# Fitting a Helical Minibinder to an ABC Transporter Periplasmic Protein

The surface covered by this binder belongs to a bacterial ABC transporter periplasmic protein. It is assembled from loops, short stretches of strand and parts of helices, and it mixes aromatic rings with lysines and arginines. A 63-residue minibinder lays two helices across it. None of the binders here has been made or assayed, and both the structures and the effects on binding are computed.

Target sequence: MSDRLKAIPAEKRVRAYMANPELTTYGSGKYTGLMMAHAGAVNVAASTIQGFKTVAMEQVIAWNPQVIFVQDRYPSVVNEIMTSPQWQVIDAVKYHRVYLMPDYAKAWGYPMPEAMGIGELWMAKKLYPQKFTDVDMRKVADDWYQRFYRTHYQGID

Starting binder sequence: SLSPRERFRLMRELRRLMQRIFEIFFEIDRADLKDNSELSRELEEEMERLQEEARQVMERLMQ

Backbone model:
């Protein structure tokens, strides 16, 4: 994974925004920003926001992210973003690149080093789908869940 | 290798640890929104301790 991502020039890296309820987001110094960076994203909030903060909608419009990620516990945020008129001017929405994160791409899988790779791989494939056409995330997640939890992965990918 | 009873106990312990880690992750965000950096730091330290415990349980389950 990292070799494919290292070849991407900084100016060609996908600009991403982590959406949460009530226009809250993660800036610099946060675990979520580290995950996004490892997956090859530029966190649009990182240069402006430190920590977890509320932002204005005008700021999100100005950032104009190419991809929006939403944590798995907030599926209603995906619906709000995709249907609200004020979001329609944002590239991520115009091109349908608003993604609900699977269960393994959050605290369940991310806080431990052994689990970070799966969530980061999922995110990298969403950011750069043509660079990861050989990766089947449902198979990867199922293999991991079977190994560690003795069950099959039944969530989204 | 682990007996089925030992594996069941470790899986329960892992579930409890991961649930607590998830709750603390949310509490850190709330502390940040209130600009309570002392609480945020204390919660991050507690989360790190729980993450190490979860890692140890995971290693035993993987053996």
């Amino acid at each position: 994974m990292s070799d494919r991502l290292k070849a991407i020039p900084a100016e060609k890296r996908v600009r991403a925004y982590m959406a949460n309820p009530e226009l809250t987001t993660y800036g610099s110094g946060k675990y979520t920003g580290l995950m996004m960076a490892h997956a090859g994203a530029v966190n649009v909030a990182a240069s402006t926001i430190q920590g977890f903060k509320t932002v204005a909608m005008e700021q999100v419009i100005a950032w104009n992210p190419q991809v929006i990620f939403v944590q798995d516990r907030y599926p209603s945020v995906v619906n709000e973003i995709m249907t609200s008129p004020q979001w329609q001017v944002i590239d991520a929405v115009k091109y349908h690149r608003v993604y609900l994160m699977p269960d393994y791409a959050k605290a369940w899988g991310y806080p431990m080093p052994e689990a970070m790779g799966i969530g980061e791989l999922w995110m990298a494939k969403k950011l750069y789908p043509q660079k990861f056409t050989d990766v089947d995330m449902r198979k990867v997640a199922d293999d991991w869940y079977q190994r560690f939890y003795r069950t099959h992965y039944q969530g989204i990918d | 290798s682990l007996s089925p009873r030992e594996r069941f106990r470790l899986m329960r312990e892992l579930r409890r640890l991961m649930q607590r880690i998830f709750e603390i992750f949310f509490e850190i965000d709330r502390a940040d929104l209130k600009d309570n950096s002392e609480l945020s730091r204390e919660l991050e330290e507690e989360m790190e301790r729980l993450q190490e415990e979860a890692r140890q349980v995971m290693e035993r389950l993987m053996q």

Each candidate is built from, and compared with, the best design so far, called the template. Mutations are always in the binder.

## 1. Phenylalanine 26 to leucine

The first candidate changes phenylalanine 26 to leucine in helix 1, where the ring only grazes the target's Arg73 and Tyr74. Per the model, binding moves sharply upward, and the candidate becomes the template.

Leu26 retains just a light touch on Arg73, while the binder's distant Leu14 and Leu61 both gain contact with the target's Phe148. The smaller side chain may let the helices seat better, although the local contacts do not explain so large a gain.

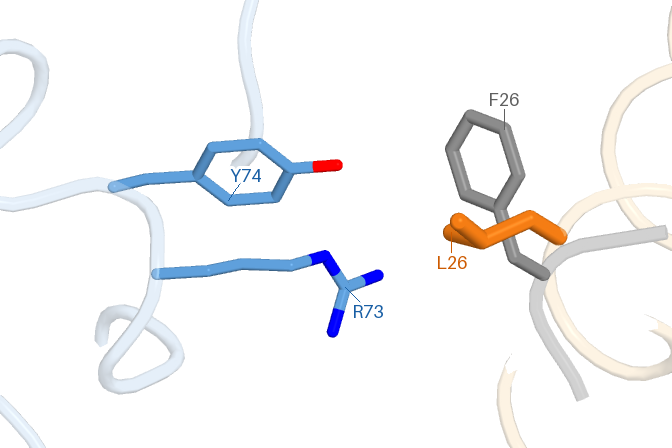
Phenylalanine 26 to leucine beside target Arg73 and Tyr74, with the old side chain gray, the new one orange and target residues blue. Dashes in these pictures mark polar contacts in a single prediction; a bond that most other predictions lack is treated as absent in the text.

## 2. Leucine 33 to phenylalanine

Leucine 33, in helix 1, rests against the target's Thr24, Phe52 and Lys53 and is changed to phenylalanine. The variant is thought to be far less able to bind, and the template stands.

The model finds no reliable placement for this binder. A rigid ring may fit poorly where a branched aliphatic group sat, but there are no trustworthy contacts to confirm this.

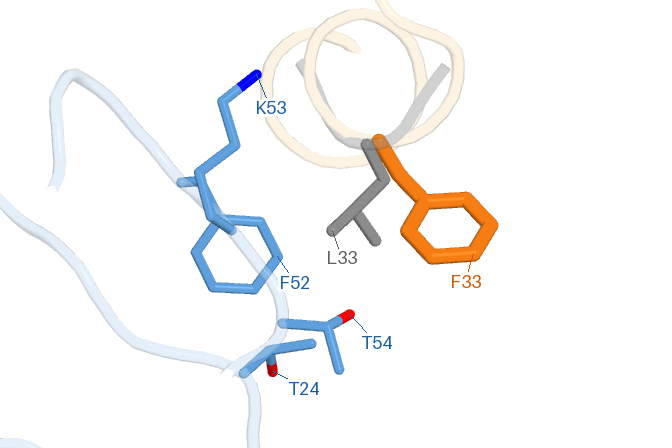
Leucine 33 to phenylalanine, overlaid on the earlier pose, with target Thr24, Phe52, Lys53 and Thr54.

## 3. Phenylalanine 25 to serine

This candidate changes phenylalanine 25 to serine, replacing a helix 1 ring that lies against the target's Tyr26 and Trp108. Predicted affinity decreases, so the mutation is dropped.

Ser25 loses Tyr26 and scarcely reaches Trp108. A small hydroxyl side chain probably cannot supply the broad nonpolar face that these two aromatic residues favor.

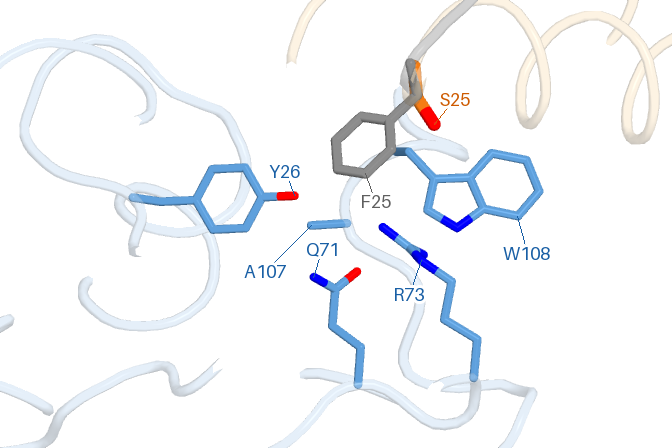
Phenylalanine 25 to serine, with target Tyr26, Gln71, Arg73, Ala107 and Trp108.

## 4. Positions 21, 33, 55 and 61

Four mutations come together: isoleucine 21 to methionine, leucine 33 to isoleucine, arginine 55 to asparagine and leucine 61 to glutamine. On the target, Ile21 meets Trp108, Leu33 meets Thr24, Phe52 and Lys53, Arg55 brushes Pro111 and Met112, and Leu61 meets Phe148. The set is predicted to be very harmful to binding and is discarded.

No dependable pose emerges. Three nonpolar contacts are altered at once, which may be more than the interface tolerates, but no single mutation can be blamed.

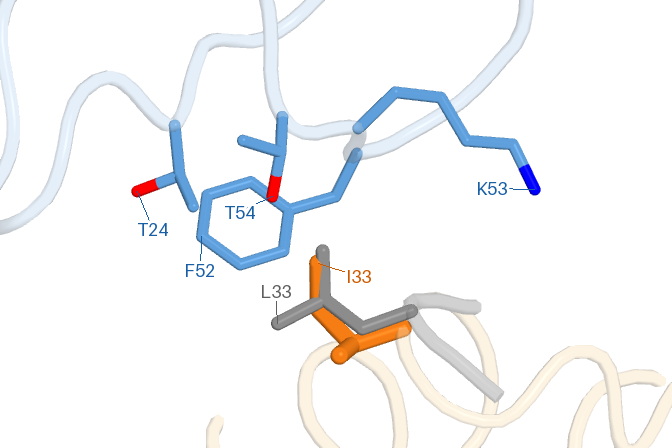
Leucine 33 to isoleucine, with target Thr24, Phe52, Lys53 and Thr54.

## 5. Positions 7, 14, 32 and 52

The binder is changed by arginine 7 to glutamine, leucine 14 to isoleucine, aspartate 32 to glutamate and glutamate 52 to aspartate. Arg7 lies against the target's like-charged Arg150, Leu14 touches Phe148, and Glu52 has no stable partner. Asp32 forms a salt bridge with the target's Lys30, contacts Phe52 and hydrogen-bonds to its backbone, and bonds through its own backbone to Lys53. What follows for binding is a predicted impairment, and the template is kept.

Gln7 hydrogen-bonds to Arg150, and Glu32 preserves the salt bridge and the Phe52 backbone bond. However, the Lys53 bond disappears, the binder's Ile14 and Leu61 both lose Phe148, and its Glu44 loses Lys30. These losses plausibly outweigh the gains, which include contacts from the binder's Met18 and Gln51.

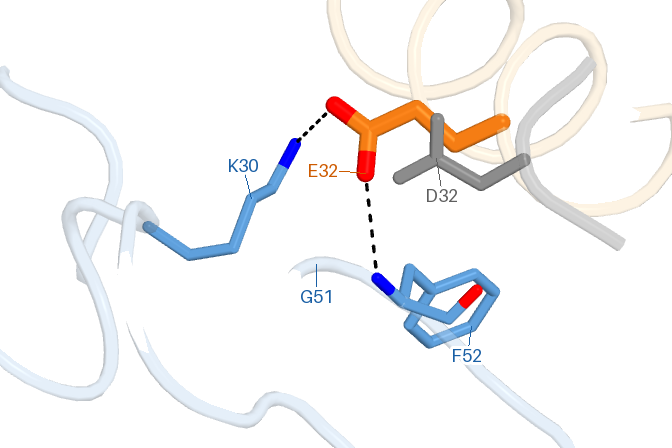
Aspartate 32 to glutamate, with target Lys30, Gly51 and Phe52.

## 6. Phenylalanine 25 to asparagine

The ring that contacts the target's Tyr26 and Trp108 is now replaced by changing phenylalanine 25 to asparagine. The modelled interaction is weaker than that of the template, which remains in place.

Asn25 reaches Trp108 but not Tyr26. Both polar replacements thus lose the same partner, suggesting that this position needs enough nonpolar surface to span both rings.

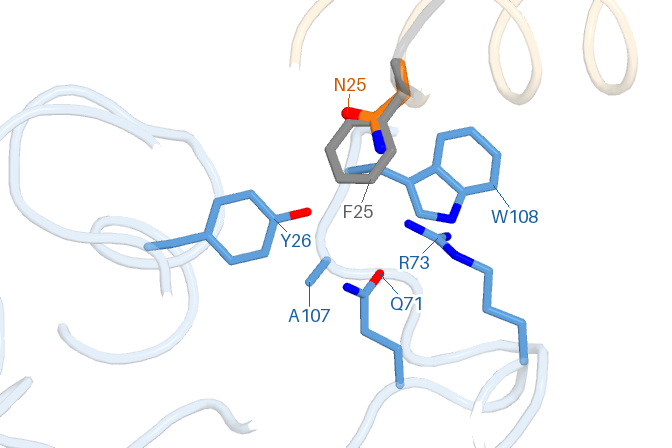
Phenylalanine 25 to asparagine, with target Tyr26, Gln71, Arg73, Ala107 and Trp108.

## 7. Methionine 58 to arginine

In helix 2, methionine 58 nestles against the target's Met112 and Phe148 and is changed to arginine. Computed binding moves steeply downward, and the mutation is rejected.

Arg58 keeps both neighbors and adds Pro113, but it finds no salt bridge. Placing an unpaired charge in a nonpolar patch is the likely cost. Elsewhere, the binder's Asp32 loses its bond to the target's Phe52 backbone.

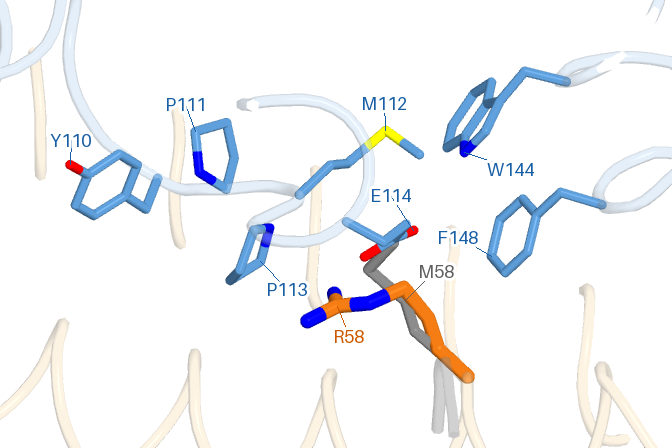
Methionine 58 to arginine, with target Tyr110, Pro111, Met112, Pro113, Glu114, Trp144 and Phe148.

## 8. Aspartate 32 to serine

Changing aspartate 32 to serine replaces the helix 1 residue that pairs with the target's Lys30 and hydrogen-bonds to Phe52 and Lys53. The variant is expected to be much less able to bind and is set aside.

Its position on the target becomes uncertain. Serine can hydrogen-bond, but it is shorter and uncharged, so loss of the Lys30 salt bridge is a reasonable explanation.

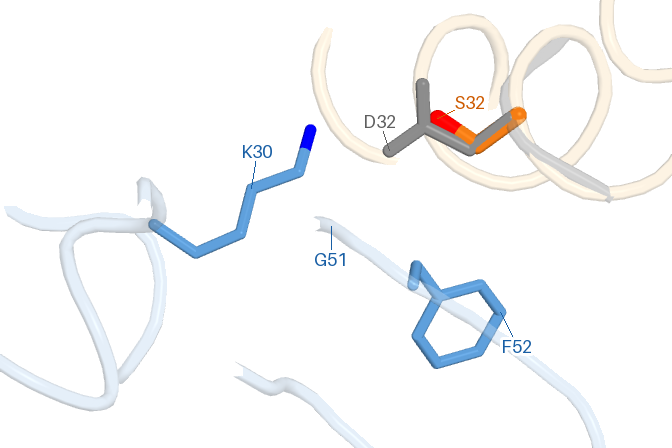
Aspartate 32 to serine, superimposed on the earlier pose, with target Lys30, Gly51 and Phe52.

## 9. Methionine 47 to phenylalanine

Methionine 47, in helix 2, makes no lasting contact with the target and is changed to phenylalanine. Predicted affinity increases, and this candidate becomes the template.

Phe47 settles against the target's Tyr31. The new aromatic contact appears to more than repay the loss of a contact between the binder's Gln51 and the target's Pro111.

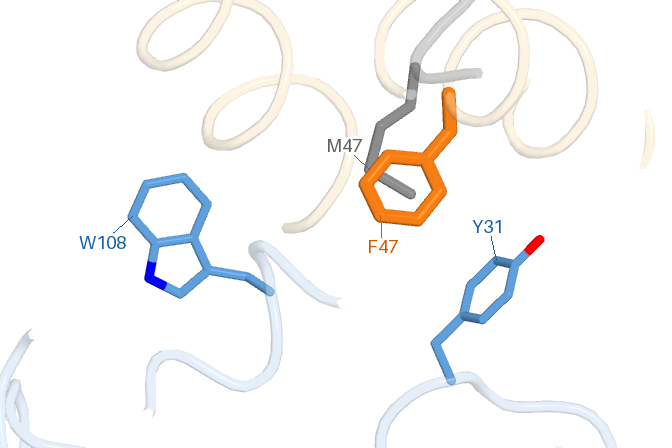
Methionine 47 to phenylalanine, with target Tyr31 and Trp108.

## 10. Aspartate 32 to glycine

Next, changing aspartate 32 to glycine removes the side chain that engages the target's Lys30 and Phe52. In the model this is severely harmful to binding, and the template is unchanged.

As with serine, no convincing pose is found. Glycine may also loosen the helix, but the shared defect is the missing carboxylate. Glutamate, which has one, still allowed a defined pose.

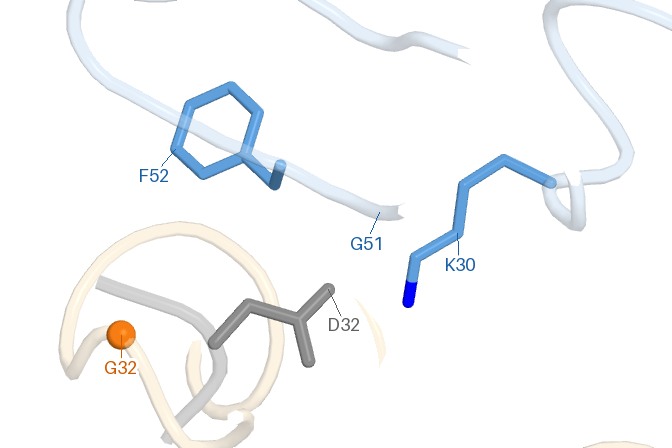
Aspartate 32 to glycine, placed on the earlier pose, with target Lys30, Gly51 and Phe52.

## 11. Positions 11, 22, 29 and 51

The binder is changed by methionine 11 to glutamine, phenylalanine 22 to aspartate, aspartate 29 to asparagine and glutamine 51 to arginine. On the target, Met11 touches Tyr149, Phe22 lies against Arg73 and Trp108, Asp29 hydrogen-bonds to Tyr26 beside Phe52, and Gln51 bonds to the Tyr110 backbone. What follows is a predicted enhancement of binding, and all four mutations enter the template.

Gln11 hydrogen-bonds to the backbone of the target's Gln146 and Arg147. Asp22 forms a salt bridge with Arg73 and a hydrogen bond with Trp108, while Asn29 preserves the earlier contacts. Arg51 bonds to Tyr31 and the Gly109 backbone and leans on Pro111. The binder's Arg7 also leaves the target's Arg150, which its Phe8 now touches. Better-matched polar groups probably help, although the credit cannot be divided.

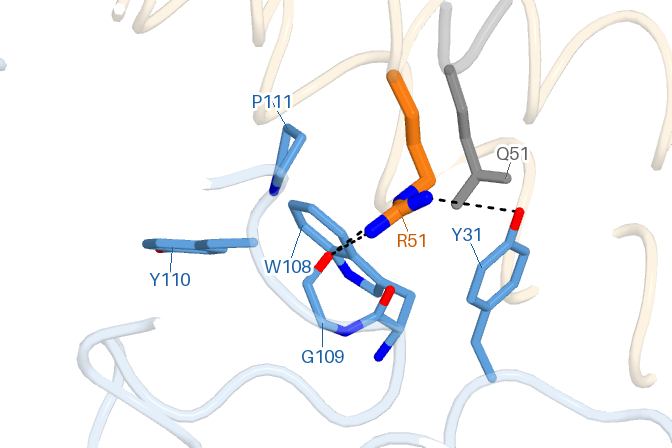
Glutamine 51 to arginine, with target Tyr31, Trp108, Gly109, Tyr110 and Pro111.

## 12. Glutamate 59 to alanine

Glutamate 59, in helix 2, only skims the target's Pro113 and is changed to alanine. The predicted interaction roughly matches that of the template, which is retained.

Ala59 has no persistent contact, and the binder's Met58 slips off Pro113. Neither contact seems to contribute much.

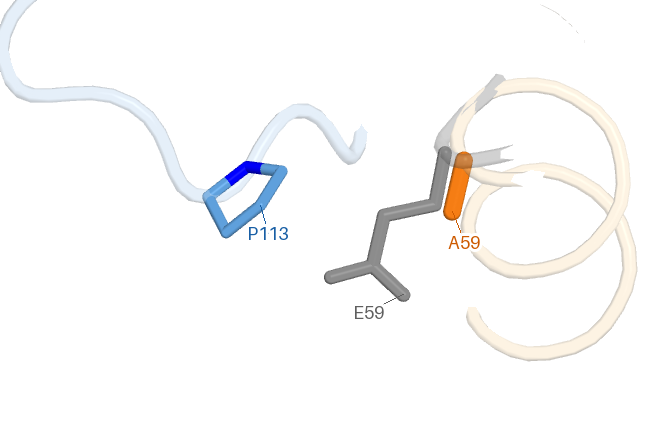
Glutamate 59 to alanine, with target Pro113.

## 13. Arginine 55 to glycine

This candidate changes arginine 55 to glycine, removing a helix 2 side chain that rests on the target's Pro111. Per the model, binding moves neither up nor down appreciably, and the template stays.

Gly55 hardly meets Pro111, and the binder's Met58 and Met62 trade the target's Pro113 for Tyr110 and Met112, respectively. The long side chain appears dispensable, perhaps because its neighbors adjust.

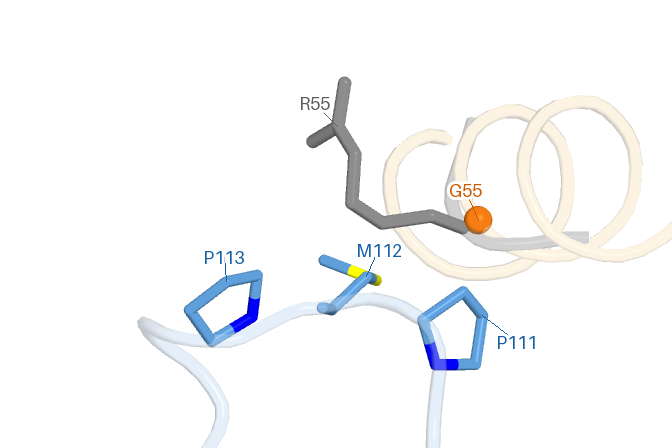
Arginine 55 to glycine, with target Pro111, Met112 and Pro113.

## 14. Leucine 33 to tryptophan

Changing leucine 33 to tryptophan puts a large ring at the contact with the target's Thr24, Phe52 and Lys53. The variant is thought to be less able to bind and is not kept.

Trp33 holds Thr24 and Phe52, trades Lys53 for Glu22 and hydrogen-bonds to Thr54. Meanwhile, the binder's Asp32, Met18 and Met58 lose contact with the target's Phe52, Pro111 and Pro113, respectively. The ring may shift the whole binder. Size alone cannot explain this position, since the smaller phenylalanine fared worse, albeit in an earlier template.

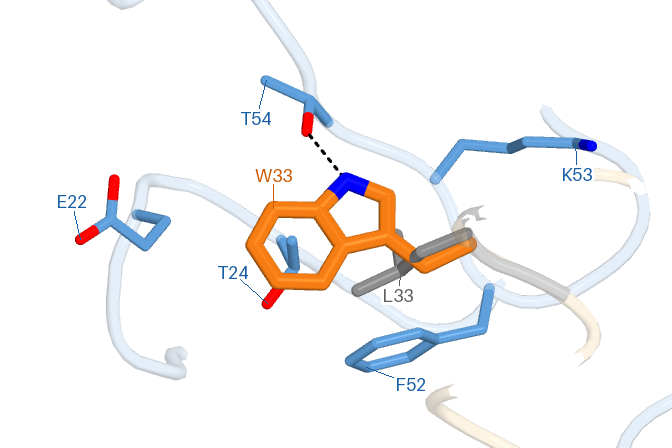
Leucine 33 to tryptophan, with target Glu22, Thr24, Phe52, Lys53 and Thr54.

## 15. Positions 11, 15, 51 and 55

The mutations are glutamine 11 to leucine, arginine 15 to glutamine, arginine 51 to methionine and arginine 55 to tyrosine. On the target, Gln11 bonds to the Gln146 and Arg147 backbone, Arg15 lies along Tyr149, Arg51 bonds to Tyr31 and Gly109, and Arg55 touches Pro111. Computed affinity decreases, and the template holds.

Leu11 touches the target's Tyr149, Met51 meets Trp108 and Pro111, and Tyr55 covers Pro111 and Met112, while Gln15 has no regular partner. The hydrogen bonds from positions 11 and 51 are gone, and the binder's Arg7 returns to the target's Arg150. The new nonpolar contacts apparently fail to compensate.

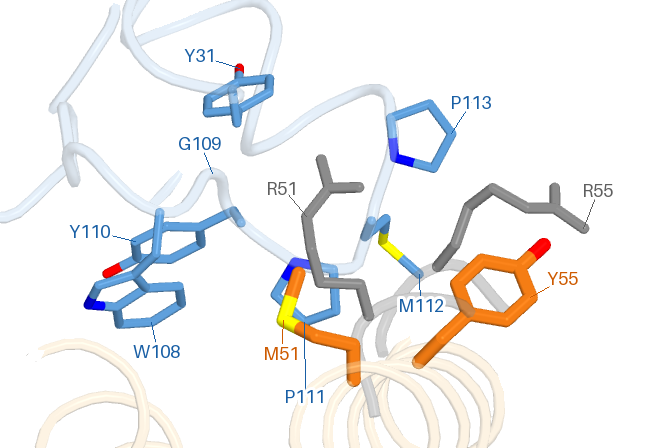
Arginine 51 to methionine and arginine 55 to tyrosine, with target Tyr31 and Trp108 through Pro113.

## 16. Arginine 55 to phenylalanine

Arginine 55, whose target partner is Pro111, is now changed to phenylalanine. For predicted binding the mutation is essentially inconsequential, and it is not adopted.

Phe55 spreads over the target's Pro111, Met112 and Pro113, while the binder's Met18 loses Pro111 and its Met62 loses Glu114. Since glycine gives a similar result, this position seems largely indifferent to side-chain size.

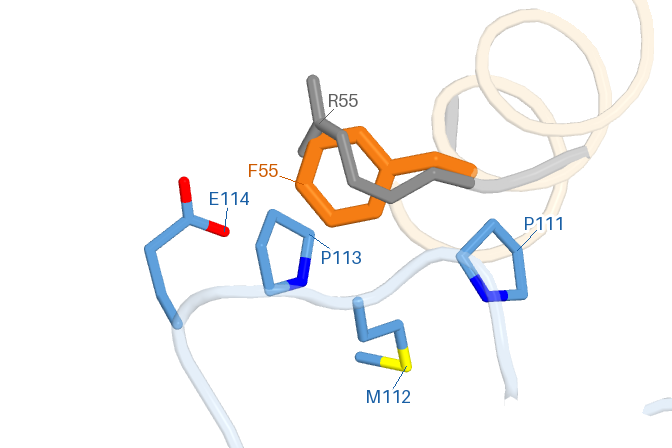
Arginine 55 to phenylalanine, with target Pro111, Met112, Pro113 and Glu114.

## 17. Positions 7, 11, 15 and 47

The binder is changed by arginine 7 to lysine, glutamine 11 to leucine, arginine 15 to phenylalanine and phenylalanine 47 to tyrosine. Arg7 has no steady partner, Gln11 bonds to the target's Gln146 and Arg147 backbone, Arg15 contacts Tyr149, and Phe47 touches Tyr31 and Trp108. What follows is a modelled impairment of binding, so the template is kept.

Lys7 and Phe15 make no stable contact, and Leu11 only brushes the target's Phe148. Tyr47 gains a bond to the Trp108 backbone but loses Tyr31. Both candidates carrying Leu11 lose its predecessor's backbone bonds, which suggests that glutamine matters, though neither isolates it.

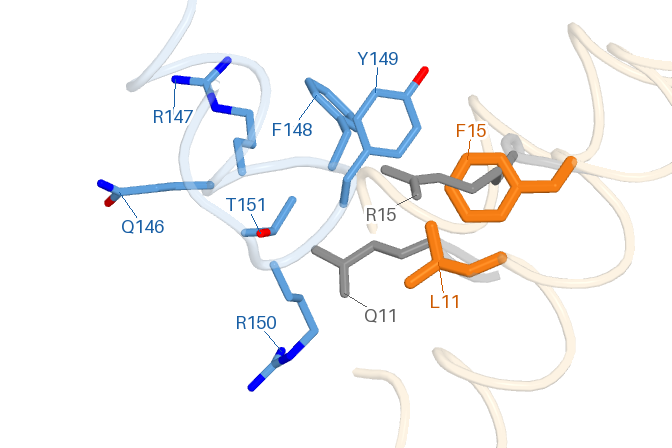
Glutamine 11 to leucine and arginine 15 to phenylalanine, with target Gln146 through Thr151.

## What the target favors

The best design is candidate 11, which carries Gln11, Asp22, Leu26, Asn29, Phe47 and Arg51. It has a confidently modelled interface and is predicted to bind far better than the starting binder.

Final binder sequence: SLSPRERFRLQRELRRLMQRIDEIFLEINRADLKDNSELSRELEEEFERLREEARQVMERLMQ

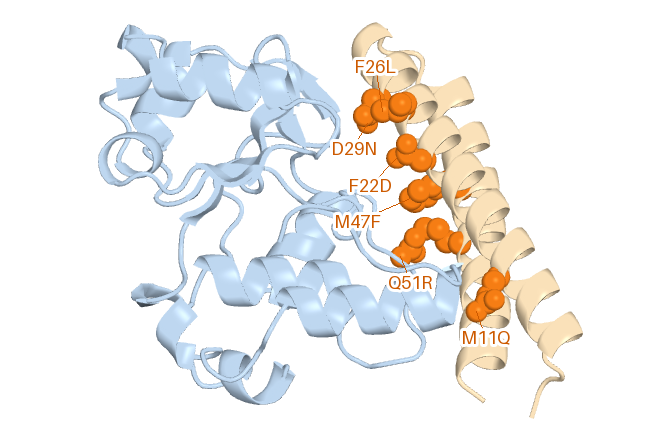
The final complex, with the target pale blue, the binder pale orange and side chains that differ from the start as orange spheres.

The predictions favor a nonpolar core in the binder: Phe25 against the target's Tyr26 and Trp108, Leu33 against Phe52, Phe47 against Tyr31, and Met58 against Met112 and Phe148. Leucine is preferred to phenylalanine at binder position 26.

Around this core they favor well-paired polar groups, most clearly the binder's Asp32 opposite the target's Lys30. Binder Gln11, Asp22, Asn29 and Arg51 are supported as a set, engaging the target's Gln146 and Arg147 backbone, Arg73, Tyr26 and Tyr31, respectively. Binder positions 55 and 59 tolerate the single substitutions tried.

The predictions argue against small polar residues at binder position 25, loss of the carboxylate at 32, aromatic rings at 33 and a positive charge at 58. Exchanging the hydrogen-bonding side chains at 11 and 51 for nonpolar ones also looks unfavorable, although that evidence comes only from combined mutations.